# Editing a Helical Minibinder Against a DUF4351 Protein

The starting design was a 93-residue minibinder that lay with its first and third helices against a mostly helical site on its target, a DUF4351 domain-containing protein from an unclassified *Candidatus* Kentron.

Target sequence: MRYEADQRVEVYLRAQEGLAELEPNPNKRRKYIDFIAKYANLSENEQALYEQYLERSFYKEAIMGPVQQALEQGMQRGMQQGMQQGIQQGRLEGEATVLLRQLSRRFHPLPNEISERIHSADPNSIEKWADRILDAKSLDEVFSD

Starting design: SEEEEEEIEEIIEEIFDKAFEIIQKLEKAAREGVPIEELKRLARKFVKEFRRLAGKLSKFRPPDKEFGNYMVLFMEMALLRIIKRAKRRRKRR

In silico complex, binder last:
Amino acid sequence: MRYEADQRVEVYLRAQEGLAELEPNPNKRRKYIDFIAKYANLSENEQALYEQYLERSFYKEAIMGPVQQALEQGMQRGMQQGMQQGIQQGRLEGEATVLLRQLSRRFHPLPNEISERIHSADPNSIEKWADRILDAKSLDEVFSD
Amino acid sequence: SEEEEEEIEEIIEEIFDKAFEIIQKLEKAAREGVPIEELKRLARKFVKEFRRLAGKLSKFRPPDKEFGNYMVLFMEMALLRIIKRAKRRRKRR
Repeated sequence: MRYEADQRVEVYLRAQEGLAELEPNPNKRRKYIDFIAKYANLSENEQALYEQYLERSFYKEAIMGPVQQALEQGMQRGMQQGMQQGIQQGRLEGEATVLLRQLSRRFHPLPNEISERIHSADPNSIEKWADRILDAKSLDEVFSD
Repeated sequence: SEEEEEEIEEIIEEIFDKAFEIIQKLEKAAREGVPIEELKRLARKFVKEFRRLAGKLSKFRPPDKEFGNYMVLFMEMALLRIIKRAKRRRKRR
């Protein structure tokens, strides 16, 4: 008989849940739960379903274990930090593009290296140069320290 | 009771020892090139042996029996995966 992905995940999770209920020795319980995980050989889709069902399981904490739980928390924090960094990088790149357009209008033609300088600059430098462009009389005045 | 809990613990230990033994044996047979139909025959034999062991939990409370039943299903699934992997690897060669 063939097993559907949700049936396989149910069998796997129910075995771990039964073990969490029936094995009182925490070292044996961890060993056996990890054995089941090792030999389940879940596909990516099956793993996603398993995690969804595990989230609702009364035995979630016993099944995950402290190391696995810590790894998941660190991964979530890393994803949040990466998303925040991506938003900041996109904002910085947009500001650089606007600054280049403004410089080109006032100081045409621009030396080729100015684009690289602006696109590699930190946010504080971009803001400083953007403030100066309205009053600067030359390109050198925009970039002066 | 405490006596039943100790007996259940011993049966659970036997279940996982046997599960490991069976998986190792079938994986070895697959690596050694045993024909797929023979791997299937071995897997059916191993599941019968495993079912008798897990069936020792049927004389206790329903959760113990249920765990034994899920362990049999888990073993069937694990052994089928070994055979399917062997089939795929032999087709690629």

From helix 1, the binder's Phe16, Ala19, Phe20 and Ile23 gathered around the target's Phe35. From helix 3, Phe67, Tyr70, Phe74 and Met77 covered a stretch of target running from Leu22 to Tyr3.

Every structure and outcome here was computed, and none was measured at the bench. Each mutant was built from and compared with the best design so far, called the template. Edited residues always belong to the binder.

## Mutant 1

This mutant had lysine in place of Arg52, asparagine in place of Asp64 and lysine in place of Arg90. Neither arginine had a steady partner on the target, and Asp64 only grazed the target's Leu22.

Predicted binding was about the same, so the template stayed. Asn64 packed on Leu22, while the lysines remained out of contact, as might be expected of conservative edits away from the interface.

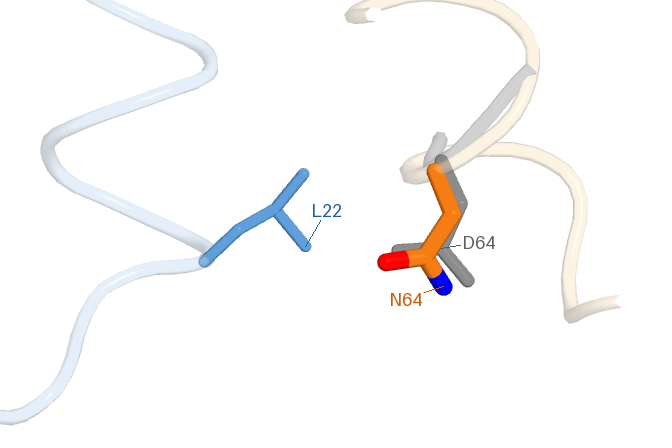
Asparagine in place of Asp64 beside the target's Leu22, with the old side chain gray, the new one orange and the target blue. Here and below, any dashes link polar atoms that lie close in one sampled model; only those that persist from model to model count as bonds in the text.

## Mutant 2

Methionine went in place of Glu9, which lay against the target's Pro24 and like-charged Glu23. Tryptophan went in place of Phe74, which rested on the target's Phe35, Ile36 and Tyr39.

The edits left predicted binding essentially unchanged and were not kept. Met9 still touched Pro24. Trp74 retained the phenylalanine's partners and hydrogen-bonded to the backbone of Ile36, suggesting room for a larger aromatic ring but little reward for it.

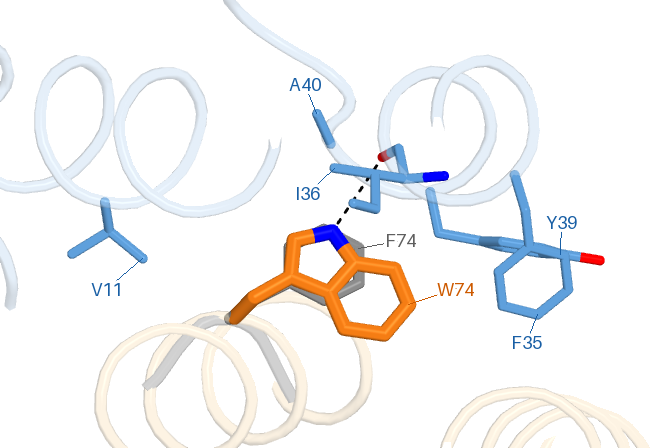
Tryptophan in place of Phe74, with the target's Phe35, Ile36 and Tyr39.

## Mutant 3

The edits were asparagine in place of Phe16 and threonine in place of Met71. Phe16 sat among the target's Leu19, Tyr32, Phe35 and Ile36, whereas Met71 merely brushed its Ala15 and Ile36.

The mutant was predicted to bind far worse and could not be placed confidently on the target. A small polar amide is a poor substitute for a ring in a hydrophobic cluster, making position 16 the likelier cause.

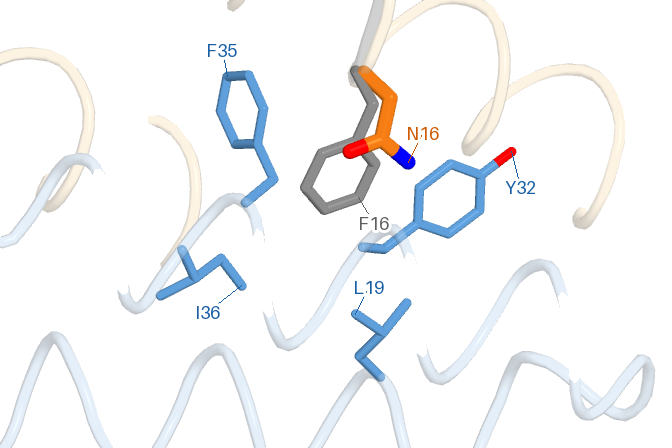
Asparagine in place of Phe16, overlaid on the template's pose, with the target's Leu19, Tyr32, Phe35 and Ile36.

## Mutant 4

Helix 1 received aspartate in place of Glu13, leucine in place of Phe16 and serine in place of Ala19. Glu13 had formed a salt bridge with the target's Lys28, and the other two had packed on the cluster around its Phe35.

This combination was predicted to bind far worse, with no reliable bound arrangement. Shortening the acid, shrinking the hydrophobic side chain and adding a hydroxyl beside Phe35 could each have contributed.

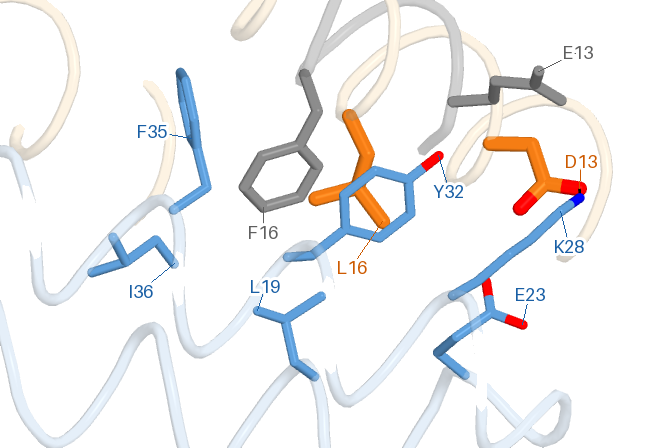
Leucine in place of Phe16 and aspartate in place of Glu13, with the target's Leu19, Lys28, Tyr32 and Phe35.

## Mutant 5

Helix 3 received tyrosine in place of Asp64, valine in place of Ala78 and aspartate in place of Arg81. Asp64 and Ala78 lightly touched the target's Leu22 and Tyr39, respectively. Arg81 bonded to the target's Glu46 and Asn41 backbone, but also pressed against its like-charged Arg8.

The mutant was predicted to bind better and became the template. Asp81 gave up the arginine's bonds for a salt bridge with Arg8. Val78 packed on Tyr39, and both Tyr64 and the binder's Pro63 packed on Leu22. Turning repulsion into attraction and filling loose edges probably helped, although no edit was tested alone.

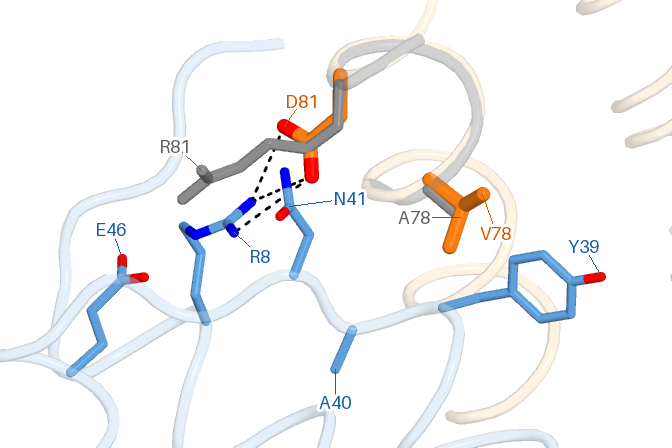
Aspartate in place of Arg81 and valine in place of Ala78, with the target's Arg8, Tyr39, Asn41 and Glu46.

## Mutant 6

This mutant carried valine in place of Ala19, asparagine in place of Tyr70 and arginine in place of Met71. Ala19 touched the target's Phe35, Tyr70 covered its Val11, Arg14 and Ala15, and Met71 skimmed Ala15 and Ile36.

It was predicted to bind far worse. Val19 still met Phe35, while Asn70 and Arg71 hydrogen-bonded to the target's backbone. Those bonds may not have repaid the cost of bringing polar groups, especially a charged one, onto a largely nonpolar surface.

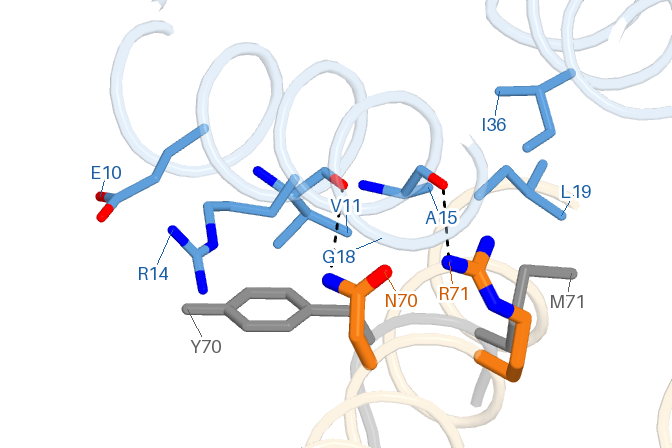
Asparagine in place of Tyr70 and arginine in place of Met71, with the target's Val11, Arg14 and Ala15.

## Mutant 7

The edits were tyrosine in place of Arg61, aspartate in place of Tyr70 and leucine in place of Met71. Arg61, in a loop, grazed the target's Leu22, while the other two lay over its Ala15 and neighboring residues.

No clear change in binding was predicted, and the template stood. Tyr61 found no steady partner, and Leu71 only brushed Ala15. Asp70 formed a salt bridge with the target's Arg14, which may have offset the lost ring packing.

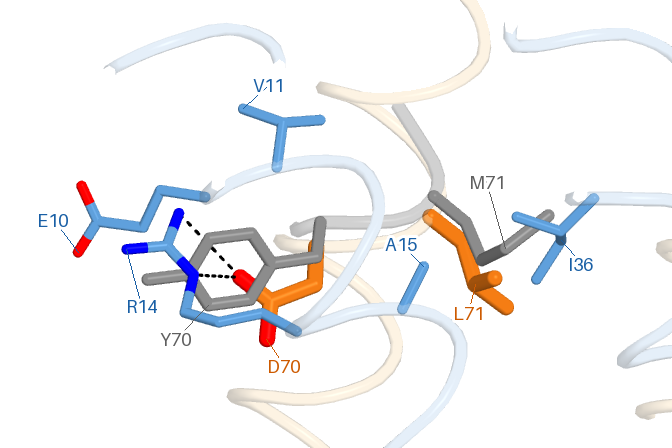
Aspartate in place of Tyr70 and leucine in place of Met71, with the target's Val11, Arg14 and Ala15.

## Mutant 8

Isoleucine went in place of Pro63, arginine in place of Phe74 and isoleucine in place of Met77. Pro63 had touched the target's Leu22, Phe74 its Phe35, Ile36 and Tyr39, and Met77 its Arg8.

The mutant was predicted to bind far worse, and its position on the target was uncertain. Burying arginine's charge in a hydrophobic patch was the most plausible cause, though the other edits were not excluded.

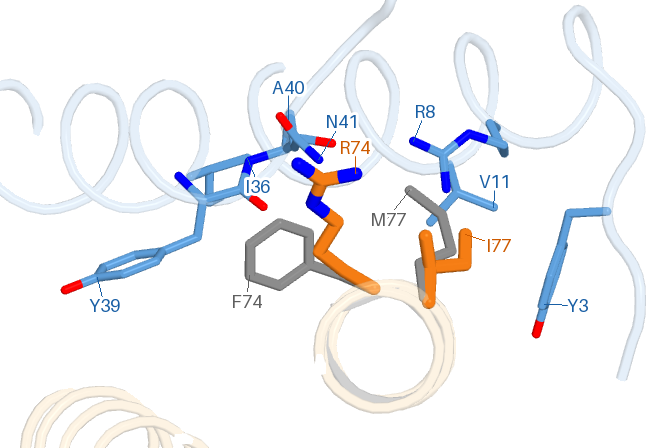
Arginine in place of Phe74 and isoleucine in place of Met77, overlaid on the template's pose, with the target's Arg8, Ile36 and Tyr39.

## Mutant 9

This mutant had aspartate in place of Met77, which packed on the target's Arg8, and isoleucine in place of Val78, which packed on its Tyr39.

It was predicted to bind worse. Ile78 stayed on Tyr39 and Asp77 formed a salt bridge with Arg8, but the binder's Asp81 lost its own bridge, and Glu76 lost its hydrogen bond to the target's Tyr3. The new acid seemingly displaced an existing interaction instead of adding one.

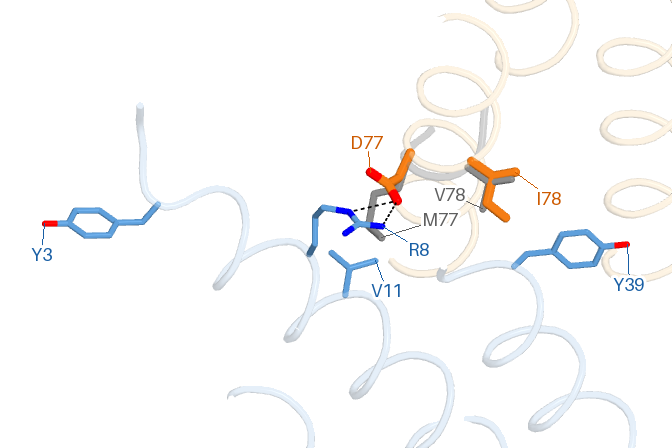
Aspartate in place of Met77 and isoleucine in place of Val78, with the target's Tyr3, Arg8 and Tyr39.

## Mutant 10

Leucine went in place of Phe16, in the cluster around the target's Phe35, and phenylalanine in place of Glu76, the hydrogen-bond partner of its Tyr3.

The pair was predicted to bind far worse. Leu16 reached Tyr32 and Phe35 but no longer Leu19 or Ile36, and Phe76 settled on the target's Met1 without the bond to Tyr3. Together with mutant 4, this suggested that leucine was too small for position 16.

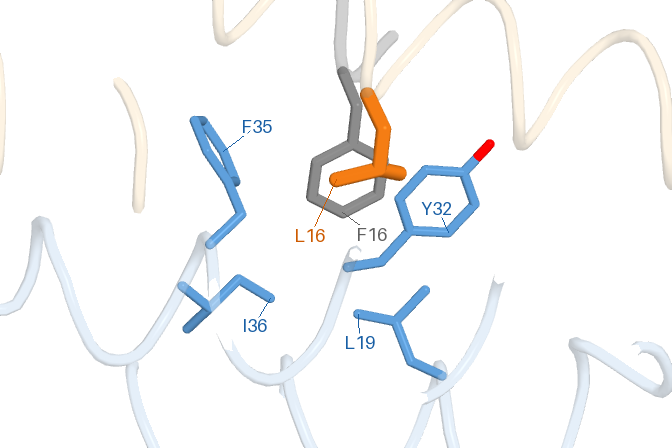
Leucine in place of Phe16, with the target's Leu19, Tyr32, Phe35 and Ile36.

## Mutant 11

The edits were aspartate in place of Phe74, leucine in place of Glu76 and lysine in place of Val78. Phe74 and Val78 shared the target's Tyr39, and Glu76 bonded to its Tyr3.

Far worse binding was predicted, and no dependable complex emerged. Charges at positions 74 and 78 would have been costly to strip of water against this hydrophobic patch, and leucine could not supply the glutamate's hydrogen bond.

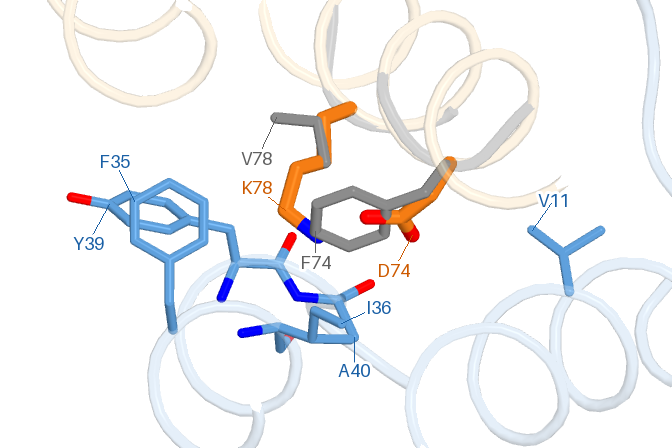
Aspartate in place of Phe74 and lysine in place of Val78, overlaid on the template's pose, with the target's Phe35, Ile36 and Tyr39.

## Mutant 12

This mutant carried glutamate in place of Tyr70, proline in place of Glu76 and histidine in place of Leu80. Tyr70 covered the target's Val11, Arg14 and Ala15, Glu76 bonded to its Tyr3, and Leu80 grazed its Met1.

It was predicted to bind worse. Glu70 left Val11 without gaining the salt bridge that aspartate had made, and Pro76 and His80 only brushed the target. Proline, which cannot donate a backbone hydrogen bond, may also have strained helix 3.

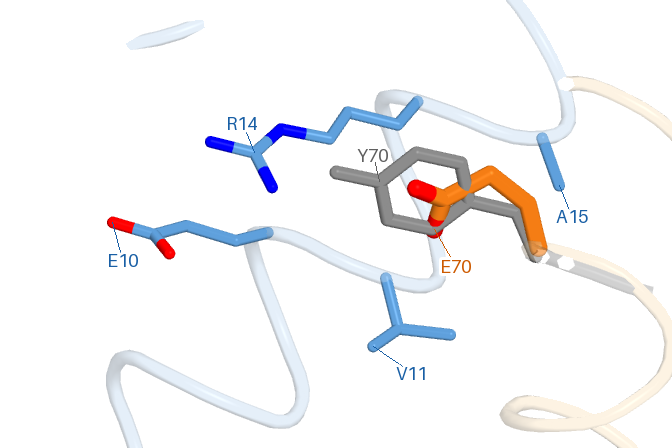
Glutamate in place of Tyr70, with the target's Val11, Arg14 and Ala15.

## Mutant 13

Tryptophan went in place of Glu9, asparagine in place of Pro63 and phenylalanine in place of Tyr70. In this template Glu9 formed a salt bridge with the target's Lys28, Pro63 touched its Leu22, and Tyr70 covered Val11, Arg14 and Ala15.

The mutant was predicted to bind worse. Asn63 and Phe70 kept their predecessors' partners. Trp9 spread over the target's Leu19, Glu23, Lys28 and Tyr32, but the salt bridge vanished and the binder's Ile12 left Tyr32, hinting that the bulky ring crowded its neighbor.

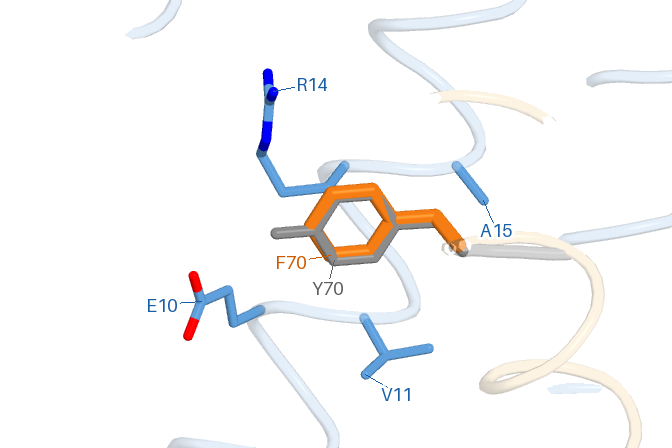
Phenylalanine in place of Tyr70, with the target's Val11, Arg14 and Ala15.

## Mutant 14

The edits were aspartate in place of Glu76, which hydrogen-bonded to the target's Tyr3, and isoleucine in place of Met77, which packed on its Arg8.

This mutant was predicted to bind better and became the template. Asp76 kept the hydrogen bond, Ile77 reached Tyr3, Arg8 and Val11, and the binder's Asp76, Leu73 and Leu80 also packed on Tyr3. The shorter side chains probably let the helix close around that ring, outweighing Phe74's lost contact with the target's Phe35. Ile77 had also appeared in mutant 8, so it was probably not the main problem there.

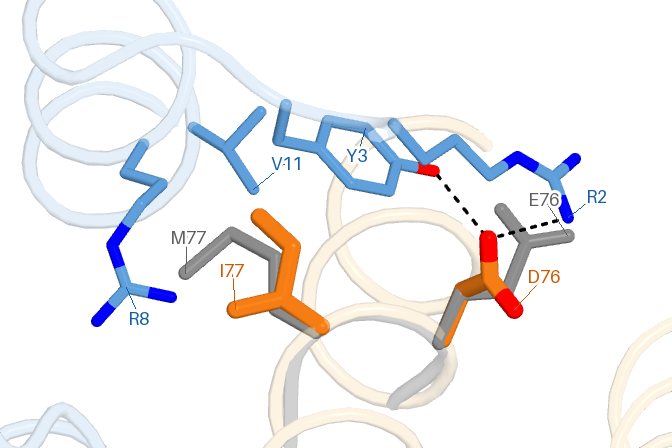
Isoleucine in place of Met77 and aspartate in place of Glu76, with the target's Tyr3, Arg8 and Val11.

## Mutant 15

This mutant had alanine in place of both Ile8 and Glu9, and glutamine in place of Leu80. Ile8 had no steady partner, Glu9 paired with the target's Lys28 near its Glu23, and Leu80 packed on its Tyr3.

Predicted binding stayed about level, and the edits were dropped. Ala8 remained out of contact, Ala9 grazed Glu23, and Gln80 hydrogen-bonded to the backbone of the target's Met1. Losing Glu9's salt bridge was apparently tolerable, perhaps because its repulsion from Glu23 went too.

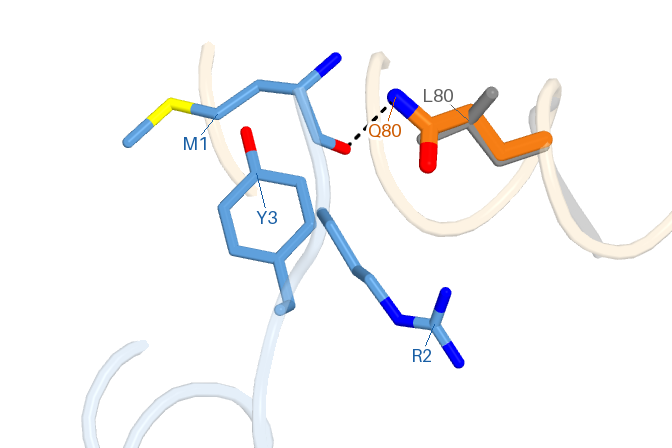
Glutamine in place of Leu80, with the target's Met1, Arg2 and Tyr3.

## Mutant 16

Glutamine went in place of Glu13, phenylalanine in place of Leu73 and isoleucine in place of Asp81. The acids had formed salt bridges with the target's Lys28 and Arg8, respectively, and Leu73 had packed on its Tyr3 and Val11.

The mutant was predicted to bind worse. Gln13 hydrogen-bonded to the target's Tyr32, Phe73 kept only Val11, and Ile81 made just glancing contacts. Losing the charge pairs and some packing on Tyr3 was the likely cost.

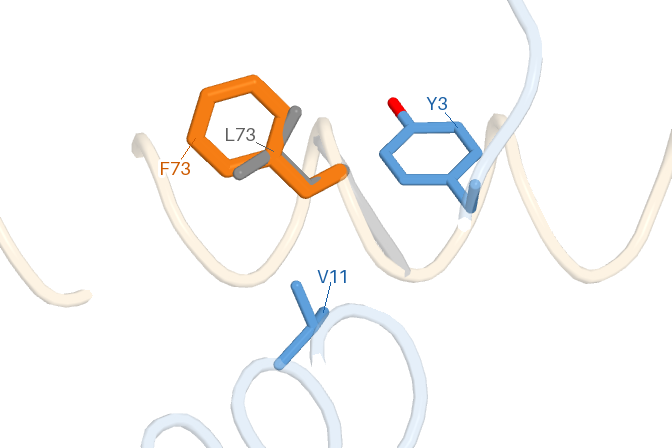
Phenylalanine in place of Leu73, with the target's Tyr3 and Val11.

## Mutant 17

The edits were methionine in place of Phe74, threonine in place of Asp76 and tyrosine in place of Asp81. Phe74 rested on the target's Ile36 and Tyr39, Asp76 bonded to its Tyr3, and Asp81 paired with its Arg8.

This mutant was predicted to bind far worse. Met74 traded Tyr39 for the target's Tyr12, Thr76 had no steady partner, and Tyr81 lay on Asn41. The binder's Leu73 and Leu80 also left Tyr3, suggesting that helix 3 had shifted once its anchors were gone.

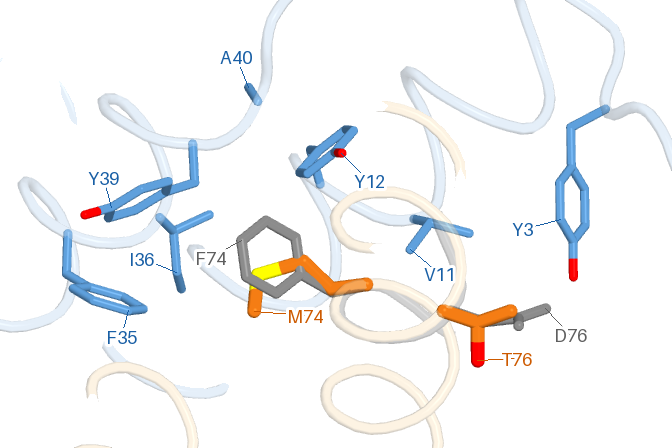
Methionine in place of Phe74 and threonine in place of Asp76, with the target's Tyr3, Tyr12, Ile36 and Tyr39.

## What the Predictions Favor

The best design was mutant 14, which added Asp76 and Ile77 to the Tyr64, Val78 and Asp81 of mutant 5. It was predicted to bind better than the starting design, with a confidently modelled interface.

Final sequence: SEEEEEEIEEIIEEIFDKAFEIIQKLEKAAREGVPIEELKRLARKFVKEFRRLAGKLSKFRPPYKEFGNYMVLFMDIVLLDIIKRAKRRRKRR

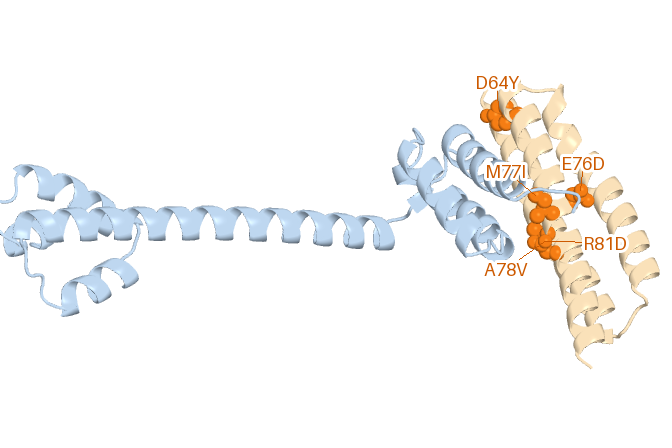
The final complex, with the target pale blue, the binder pale orange and side chains that differ from the start as orange spheres.

Because edits came in groups, preferences at single positions remain inferences. The predictions favor an aromatic core: phenylalanine at binder position 16 against the target's Leu19, Tyr32, Phe35 and Ile36, and phenylalanine or tryptophan at 74 against Ile36 and Tyr39. Around it they favor nonpolar packing, with Pro63 and Tyr64 on the target's Leu22, Val78 on its Tyr39, and Leu73 and Ile77 on its Tyr3 and Val11. The binder's Phe20, Ile23 and Phe67 also lined the interface but were never varied.

At the rim, the predictions favor acids with specific target partners: Glu13 for Lys28, Asp76 for Tyr3 and Asp81 for Arg8. Position 70 accepted tyrosine or an aspartate paired with the target's Arg14, and positions 9 and 80 tolerated some change. The choices to avoid are a smaller side chain at 16, a charge at 74 or 78, a competing acid at 77, and loss of the acids at 76 and 81.